# Nanobody variants against a heavy-metal-associated domain

A lone histidine marks one end of a site formed by helix and neighbouring strand on the target, a heavy-metal-associated domain-containing protein from a Chloroflexota bacterium. Every structure and outcome here is computed, not measured in an assay.

Target sequence: MAATSTLTRTAPDISCEHCANAITGALTAIDGVAAVSVDVDEKRVDVEYDAAATTDEQIDAVLEEEGYPPLR

Starting nanobody (VHH): EVQLLESGGGEVQPGGSLRLSCAASGFALRNYEMSWYRQAPGKQREWVSTIDLDGSIYYAESVKGRFTISRDNAKNTLYLQMSSLRAEDTAVYYCATFTQRKSGSRLTVRLGYWGQGTLVTVKP

In silico complex, binder last:
């Protein structure tokens, strides 16, 4: 856990608690993701993950697939 | 040493039943929110079921009515009773601990420990 990477993204389509539940559910299913935090007001997603197990690109792809494309 | 060890997987015919166990060591299961996940060959891992600290139980839509999550705090073991099994339920099943917090507009989920998985095969 201590040697994990972090990713922060803004996803403007986040609008409600349902959005936060959907995002956390989808991202926690990715192998190597240790923690997910979603701020509905700031439209922010923070992910702690193991870079040996997954990548920024895979996490971004899952966000896009769920309908919350992140700003790059 | 903290460990989660799944067991009970195997081959079963469609419509059959299996009970999976997840034995915890090194910590008290009652102090954690617990979930089952599964991963079919070539697919992303998906959430199956959760039992939270207050005993509330949640299921993925695909398993609702067929799977039952439970825990035995005296044996420090989490269970998943699976019935009416289908070919699409074939996967490696994992148990995991997690915490969930809400603070204002922020929802945080942190996964803790994962098991190594147990294979369930439902014959076509």
């Amino acid at each position: 856990m201590a040697a994990t990477s972090t990713l922060t993204r803004t996803a403007p389509d986040i609008s409600c608690e349902h959005c936060a539940n959907a995002i956390t559910g989808a991202l926690t299913a990715i192998d190597g993701v240790a923690a997910v935090s979603v701020d509905v007001d700031e439209k922010r997603v923070d992910v702690e993950y193991d870079a040996a197990a997954t990548t920024d690109e895979q996490i971004d792809a899952v966000l896009e697939e769920e309908g919350y494309p992140p700003l790059r | 040493e903290v460990q989660l060890l799944e067991s009970g997987g195997g081959e079963v015919q469609p419509g059959g039943s299996l009970r999976l166990s997840c034995a915890a060591s090194g910590f008290a299961l009652r102090n954690y929110e617990m979930s089952w996940y599964r991963q079919a060959p070539g697919k992303q891992r998906e959430w199956v079921s959760t039992i939270d600290l207050d005993g509330s139980i949640y299921y993925a839509e695909s398993v609702k009515g067929r799977f039952t999550i439970s825990r035995d705090n005296a044996k420090n073991t989490l269970y998943l009773q699976m019935s009416s099994l289908r070919a699409e339920d074939t996967a490696v099943y994992y148990c995991a601990t997690f915490t969930q917090r809400k603070s204002g507009s922020r929802l945080t989920v942190r996964l803790g420990y994962w098991g190594q998985g147990t294979l369930v095969t439902v014959k076509p």

Numbering runs sequentially along each chain, following no antibody scheme. Changes are always in the binder, and each variant is compared with the parent sequence, the best design so far. Initially, binder CDR3 lies along the target strand, pairing backbone to backbone with target A34, V36, V38 and V40.

## Q100E/T108S

Q: Is Q100E/T108S predicted to outperform the parent sequence?

A: No, it is on par and is set aside. In CDR3, serine keeps threonine's hydrogen bond to target S37 but loses the packing, so the methyl group seems dispensable. Binder position 100, previously without a lasting contact, now grazes target N21.

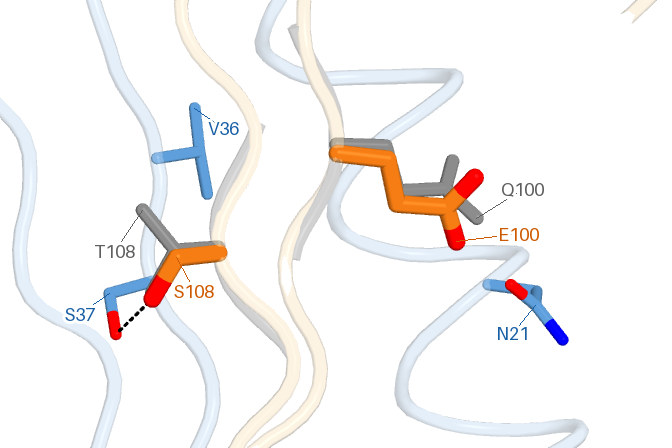
Q100E/T108S beside target N21, V36 and S37, with old side chains gray, new ones orange and target residues blue. In every panel, a dashed line is a polar contact in that particular model; the text follows the consensus of the predictions, so the two can differ.

## R110W

Q: Would R110W disrupt binding?

A: No, predicted binding looks undisturbed. This CDR3 position still rests against target A35 but loses its salt bridge to target E48, suggesting the charge pair is not essential. The parent sequence stays.

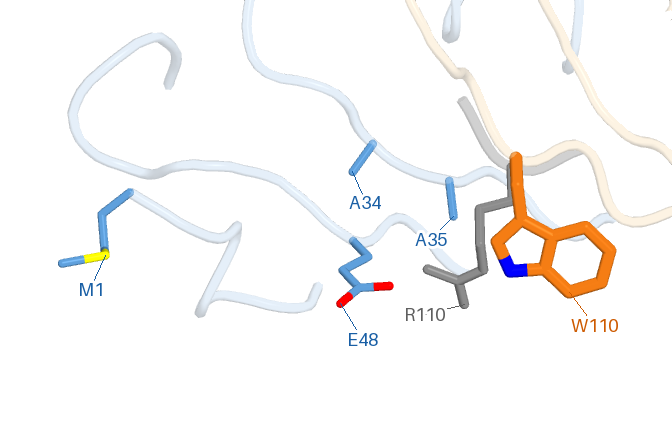
R110W beside target A34, A35 and E48.

## S105Q

Q: If S105Q were the only difference, would binding remain the same?

A: Yes, it is predicted to, and serine stays. Glutamine loses hydrogen bonds to target D39 and D41, yet still leans on D41 and pairs with the backbone of target V40, which may suffice at this CDR3 position.

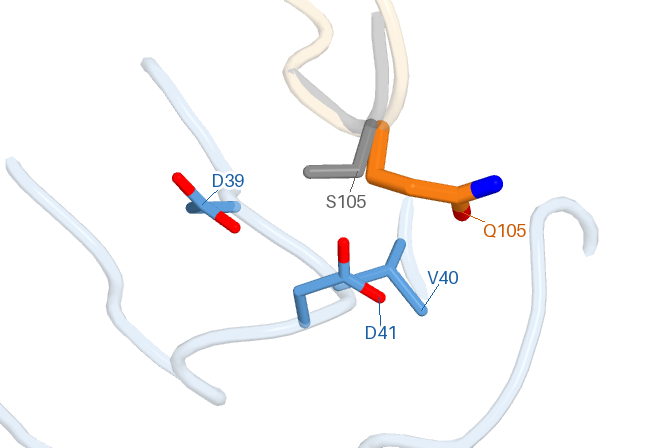
S105Q beside target D39, V40 and D41.

## S105K/R106H

Q: Does S105K/R106H cost us anything?

A: No, modelled binding holds, though neither change is kept. In CDR3, histidine gives up arginine's salt bridges to target D39 and D46 and its hydrogen bond to target S37. Lysine's new salt bridge to target D41 may compensate, as may removing a positive charge near target R44.

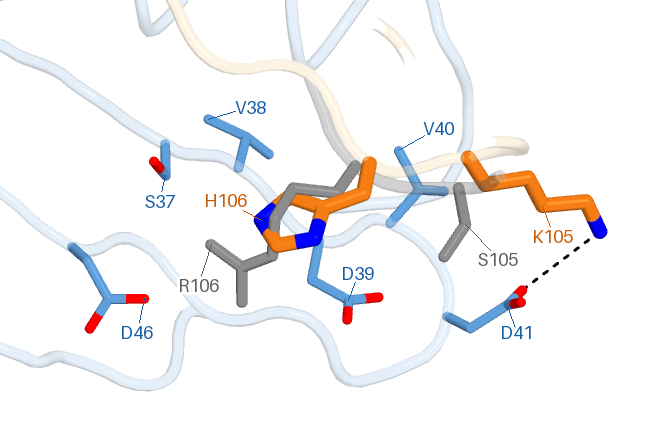
S105K/R106H beside target S37, D39, D41 and D46.

## V109F/R110V

Q: Is it correct to say that V109F/R110V outperforms the parent sequence?

A: No, predicted performance is level, so the parent sequence stays. Phenylalanine keeps contact with target T24 and the backbone of V36 but leaves T28. Valine still meets target A35, without the bridge to E48. Preserved CDR3 strand pairing may explain the tolerance.

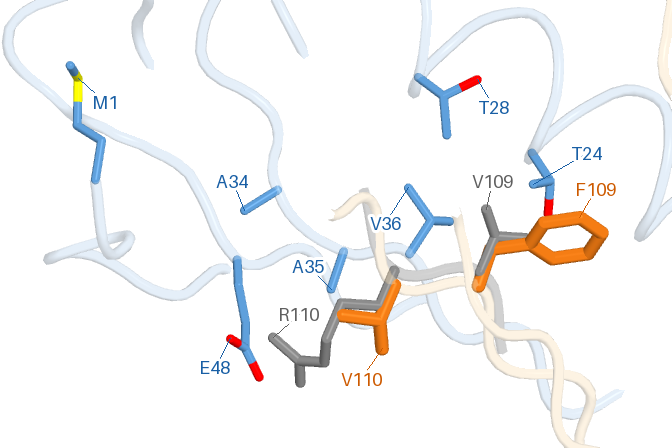
V109F/R110V beside target T24, T28, A35, V36 and E48.

## T108P/V109A

Q: Would T108P/V109A disrupt binding?

A: Yes, predicted binding suffers badly, and the variant is dropped. It cannot be placed reliably on the target, whereas the original CDR3 residues engage target S37, T24, T28 and V36. Proline may distort the paired strand, and alanine may leave a gap against the helix; their effects cannot be separated.

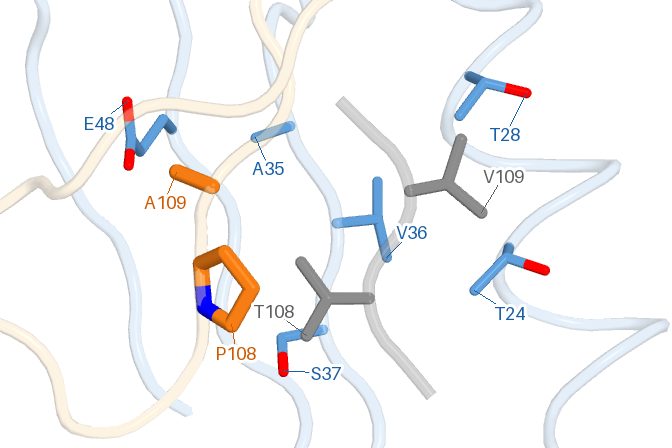
T108P/V109A laid onto the parent sequence's pose, beside target T24, T28, V36 and S37.

## V109N/R110K

Q: If V109N/R110K were the only difference, would binding remain the same?

A: No, it is predicted to decrease, so neither change is kept. Asparagine retains target T24 and V36 but loses T28, while lysine only brushes target A34 and A35 and misses E48. Since V109F/R110V tolerates similar losses, the trouble may be a polar amide where a nonpolar group lay, or looser contact with target A35.

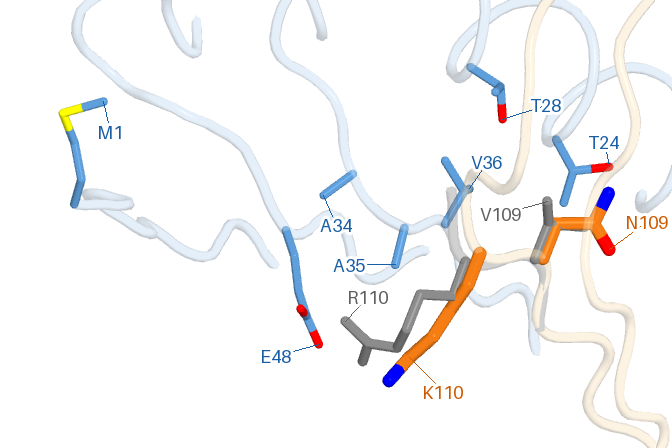
V109N/R110K beside target T24, T28, A35 and E48.

## S56G/R101T

Q: Does S56G/R101T cost any binding?

A: No, computed binding holds, and the parent sequence stays. Neither binder position, 56 in CDR2 or 101 in CDR3, engages the target consistently before or after.

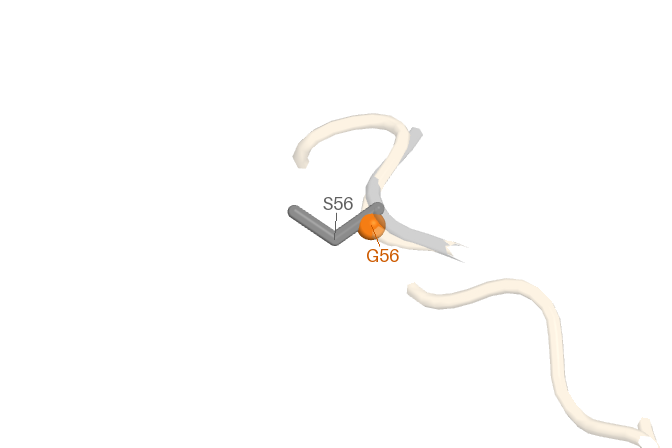
S56G, with the old binder laid onto the new pose and no target residue close enough to draw.

## L53I

Q: Is L53I predicted to outperform the parent sequence?

A: Yes, and it becomes the new parent sequence. Neither side chain at this CDR2 position has a lasting target contact. Binder F98 replaces L111 against target T28, but that swap also occurs in variants that do not improve, so the contacts leave the gain unexplained.

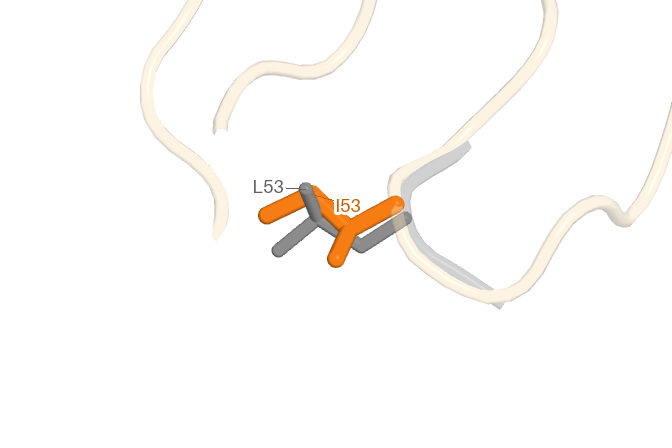
L53I, with the old binder laid onto the new pose and no target residue within drawing range.

## R30S/G112L

Q: Would R30S/G112L disrupt binding?

A: No, it greatly enhances predicted binding, and both changes carry forward. Neither position, in CDR1 and CDR3 respectively, holds the target directly. Elsewhere, binder W47 now meets target A22 and binder Y58 meets target H18, although binder D52 nears the like-charged target E17. Either change might shift the loops so that the nanobody settles against the helix.

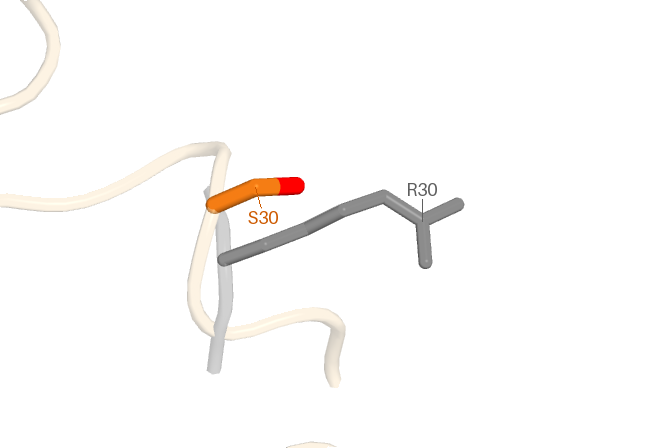
R30S, with no target residue near enough to show.

## Y58Q/L107T

Q: With Y58Q/L107T as the only difference, would binding stay the same?

A: No, it is predicted to fall sharply, and the variant is dropped. In CDR2, glutamine still touches target N21 but loses tyrosine's hydrogen bond to it and the contact with target H18. In CDR3, threonine keeps backbone pairing with target V38 but loses leucine's hold on target A20 and N21. Both smaller, polar replacements probably cover the helix less well.

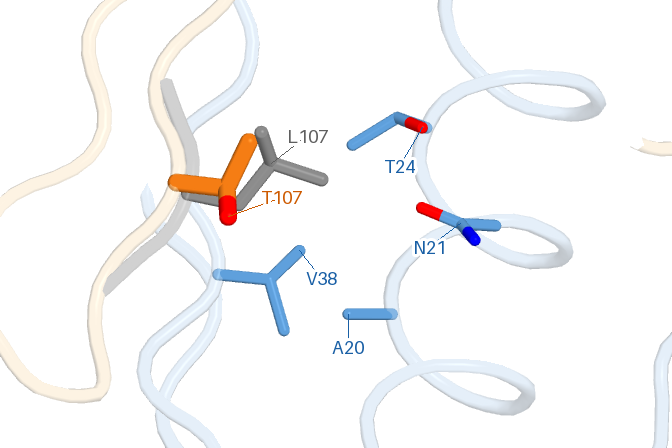
L107T beside target A20, N21, T24 and V38.

## I57T

Q: Does I57T cost us anything?

A: No, predicted binding holds, and isoleucine stays. Although next to binder Y58, this CDR2 position makes no persistent target contact with either side chain.

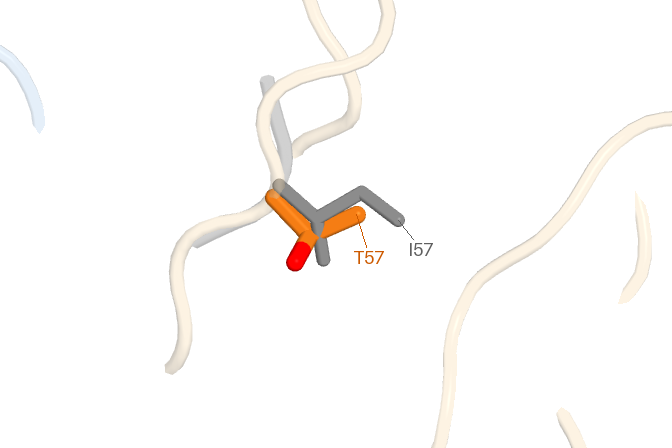
I57T, with no target residue close enough to draw.

## L107I/V109W

Q: Is it correct to say that L107I/V109W outperforms the parent sequence?

A: No, it is predicted to underperform by a wide margin and is discarded. CDR3 backbone pairing survives, but isoleucine touches target E17 instead of A20 and N21, while tryptophan spreads across target A20, T24 and V38. Binder framework residues R45 and W47 lose target A29 and A22, respectively. The bulky ring, the altered branching or both may push the helix away.

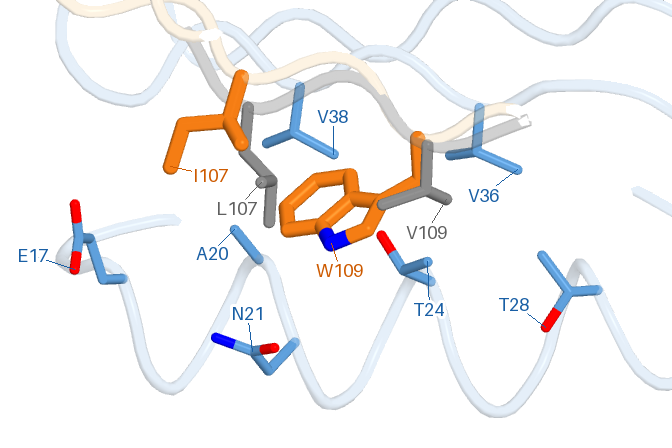
L107I/V109W beside target E17, A20, N21, T24 and V38.

## S30G/E33L

Q: Would S30G/E33L disrupt binding?

A: No, it enhances modelled binding, and both CDR1 changes join the parent sequence. Binder position 30 still lacks a lasting contact, and position 33 skims target N21 as before, so contacts do not explain the gain. Removing a negative charge near an acidic target may help, but neither change is tried alone.

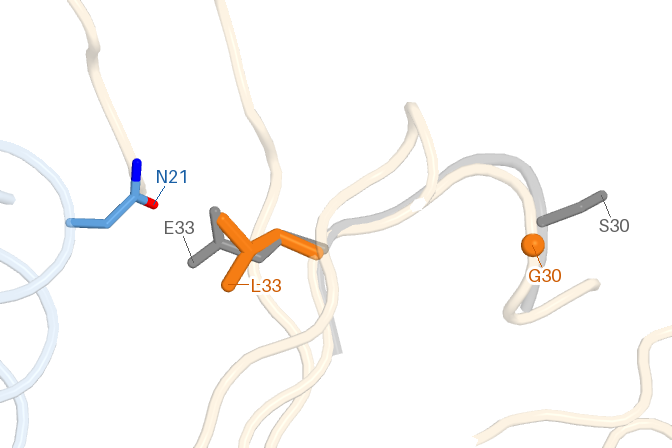
S30G/E33L with target N21.

## L107D/R110K

Q: If L107D/R110K were the only difference, would binding remain the same?

A: No, it is expected to decrease, so the parent sequence stays. In CDR3, aspartate keeps backbone pairing with target V38 but loses target A20, and lysine touches target A35 without bridging to E48. Binder Y58 also loses its hydrogen bond to target N21. A carboxylate plausibly suits leucine's nonpolar spot poorly, though lysine may contribute.

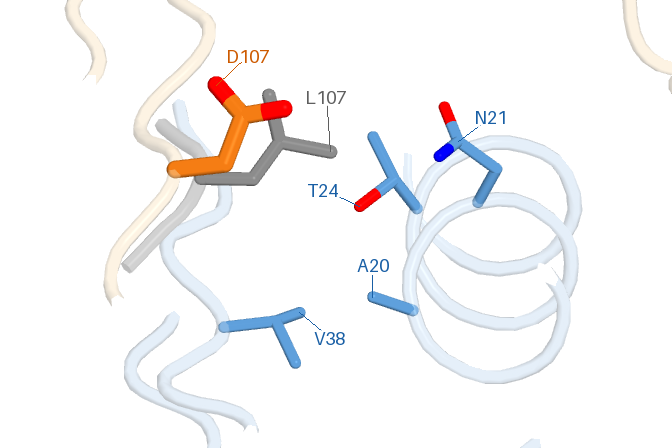
L107D beside target A20, N21, T24 and V38.

## Y58K/R110M

Q: Does Y58K/R110M cost any binding?

A: Yes, the predicted loss is large, and the variant is dropped. Lysine abandons tyrosine's contacts with target H18 and N21 and only grazes target G25 and A26, while binder R45 and W47 lose their helix contacts. Methionine keeps target A35 but not E48. Because R110W tolerates losing that bridge, the CDR2 change is the likelier cause.

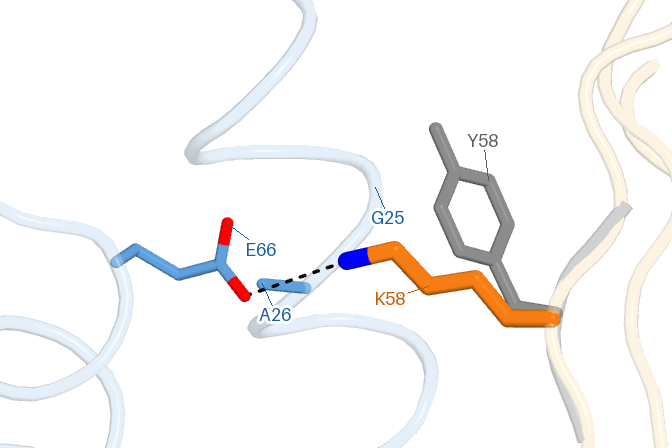
Y58K with target G25, A26 and E66, the old binder laid onto the new pose.

## What this target wants from a binder

The best design carries R30G/E33L/L53I/G112L and is predicted to bind far better than the start, with a confidently modelled interface.

Final sequence: EVQLLESGGGEVQPGGSLRLSCAASGFALGNYLMSWYRQAPGKQREWVSTIDIDGSIYYAESVKGRFTISRDNAKNTLYLQMSSLRAEDTAVYYCATFTQRKSGSRLTVRLLYWGQGTLVTVKP

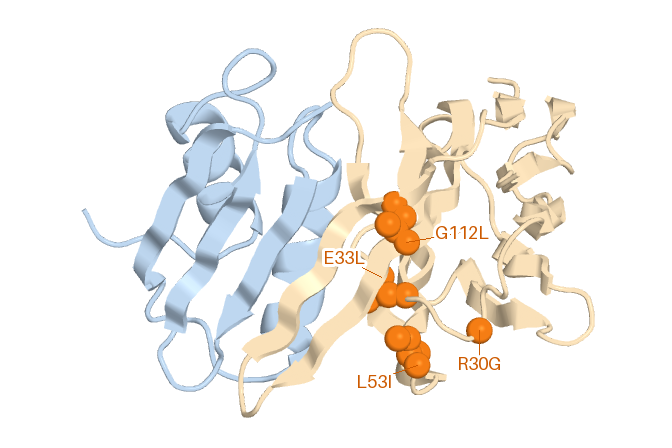
The whole final complex, target pale blue and binder pale orange, with side chains that differ from the start as orange spheres.

The predictions favor a CDR3 whose residues 105 to 111 pair along the target's backbone, with binder R106 facing the acidic target D39 and D46. They also favor aromatic cover for the helix: binder Y58 against target H18 and N21, binder W47 against target A22 and G25, and binder Y37 and F98 at target T28.

On the binder, the preferred choices appear to be tyrosine at 58, leucine at 107 and a nonpolar residue smaller than tryptophan at 109. Positions 105 and 110 are more forgiving, and 108 accepts threonine or serine. The predictions discourage proline within the paired strand, polar residues at 107 or 109, and losing the ring at 58, although each lesson rests on paired changes. All the predicted gains come from loop positions with little or no direct contact, which favors preserving the interface residues while varying those around them.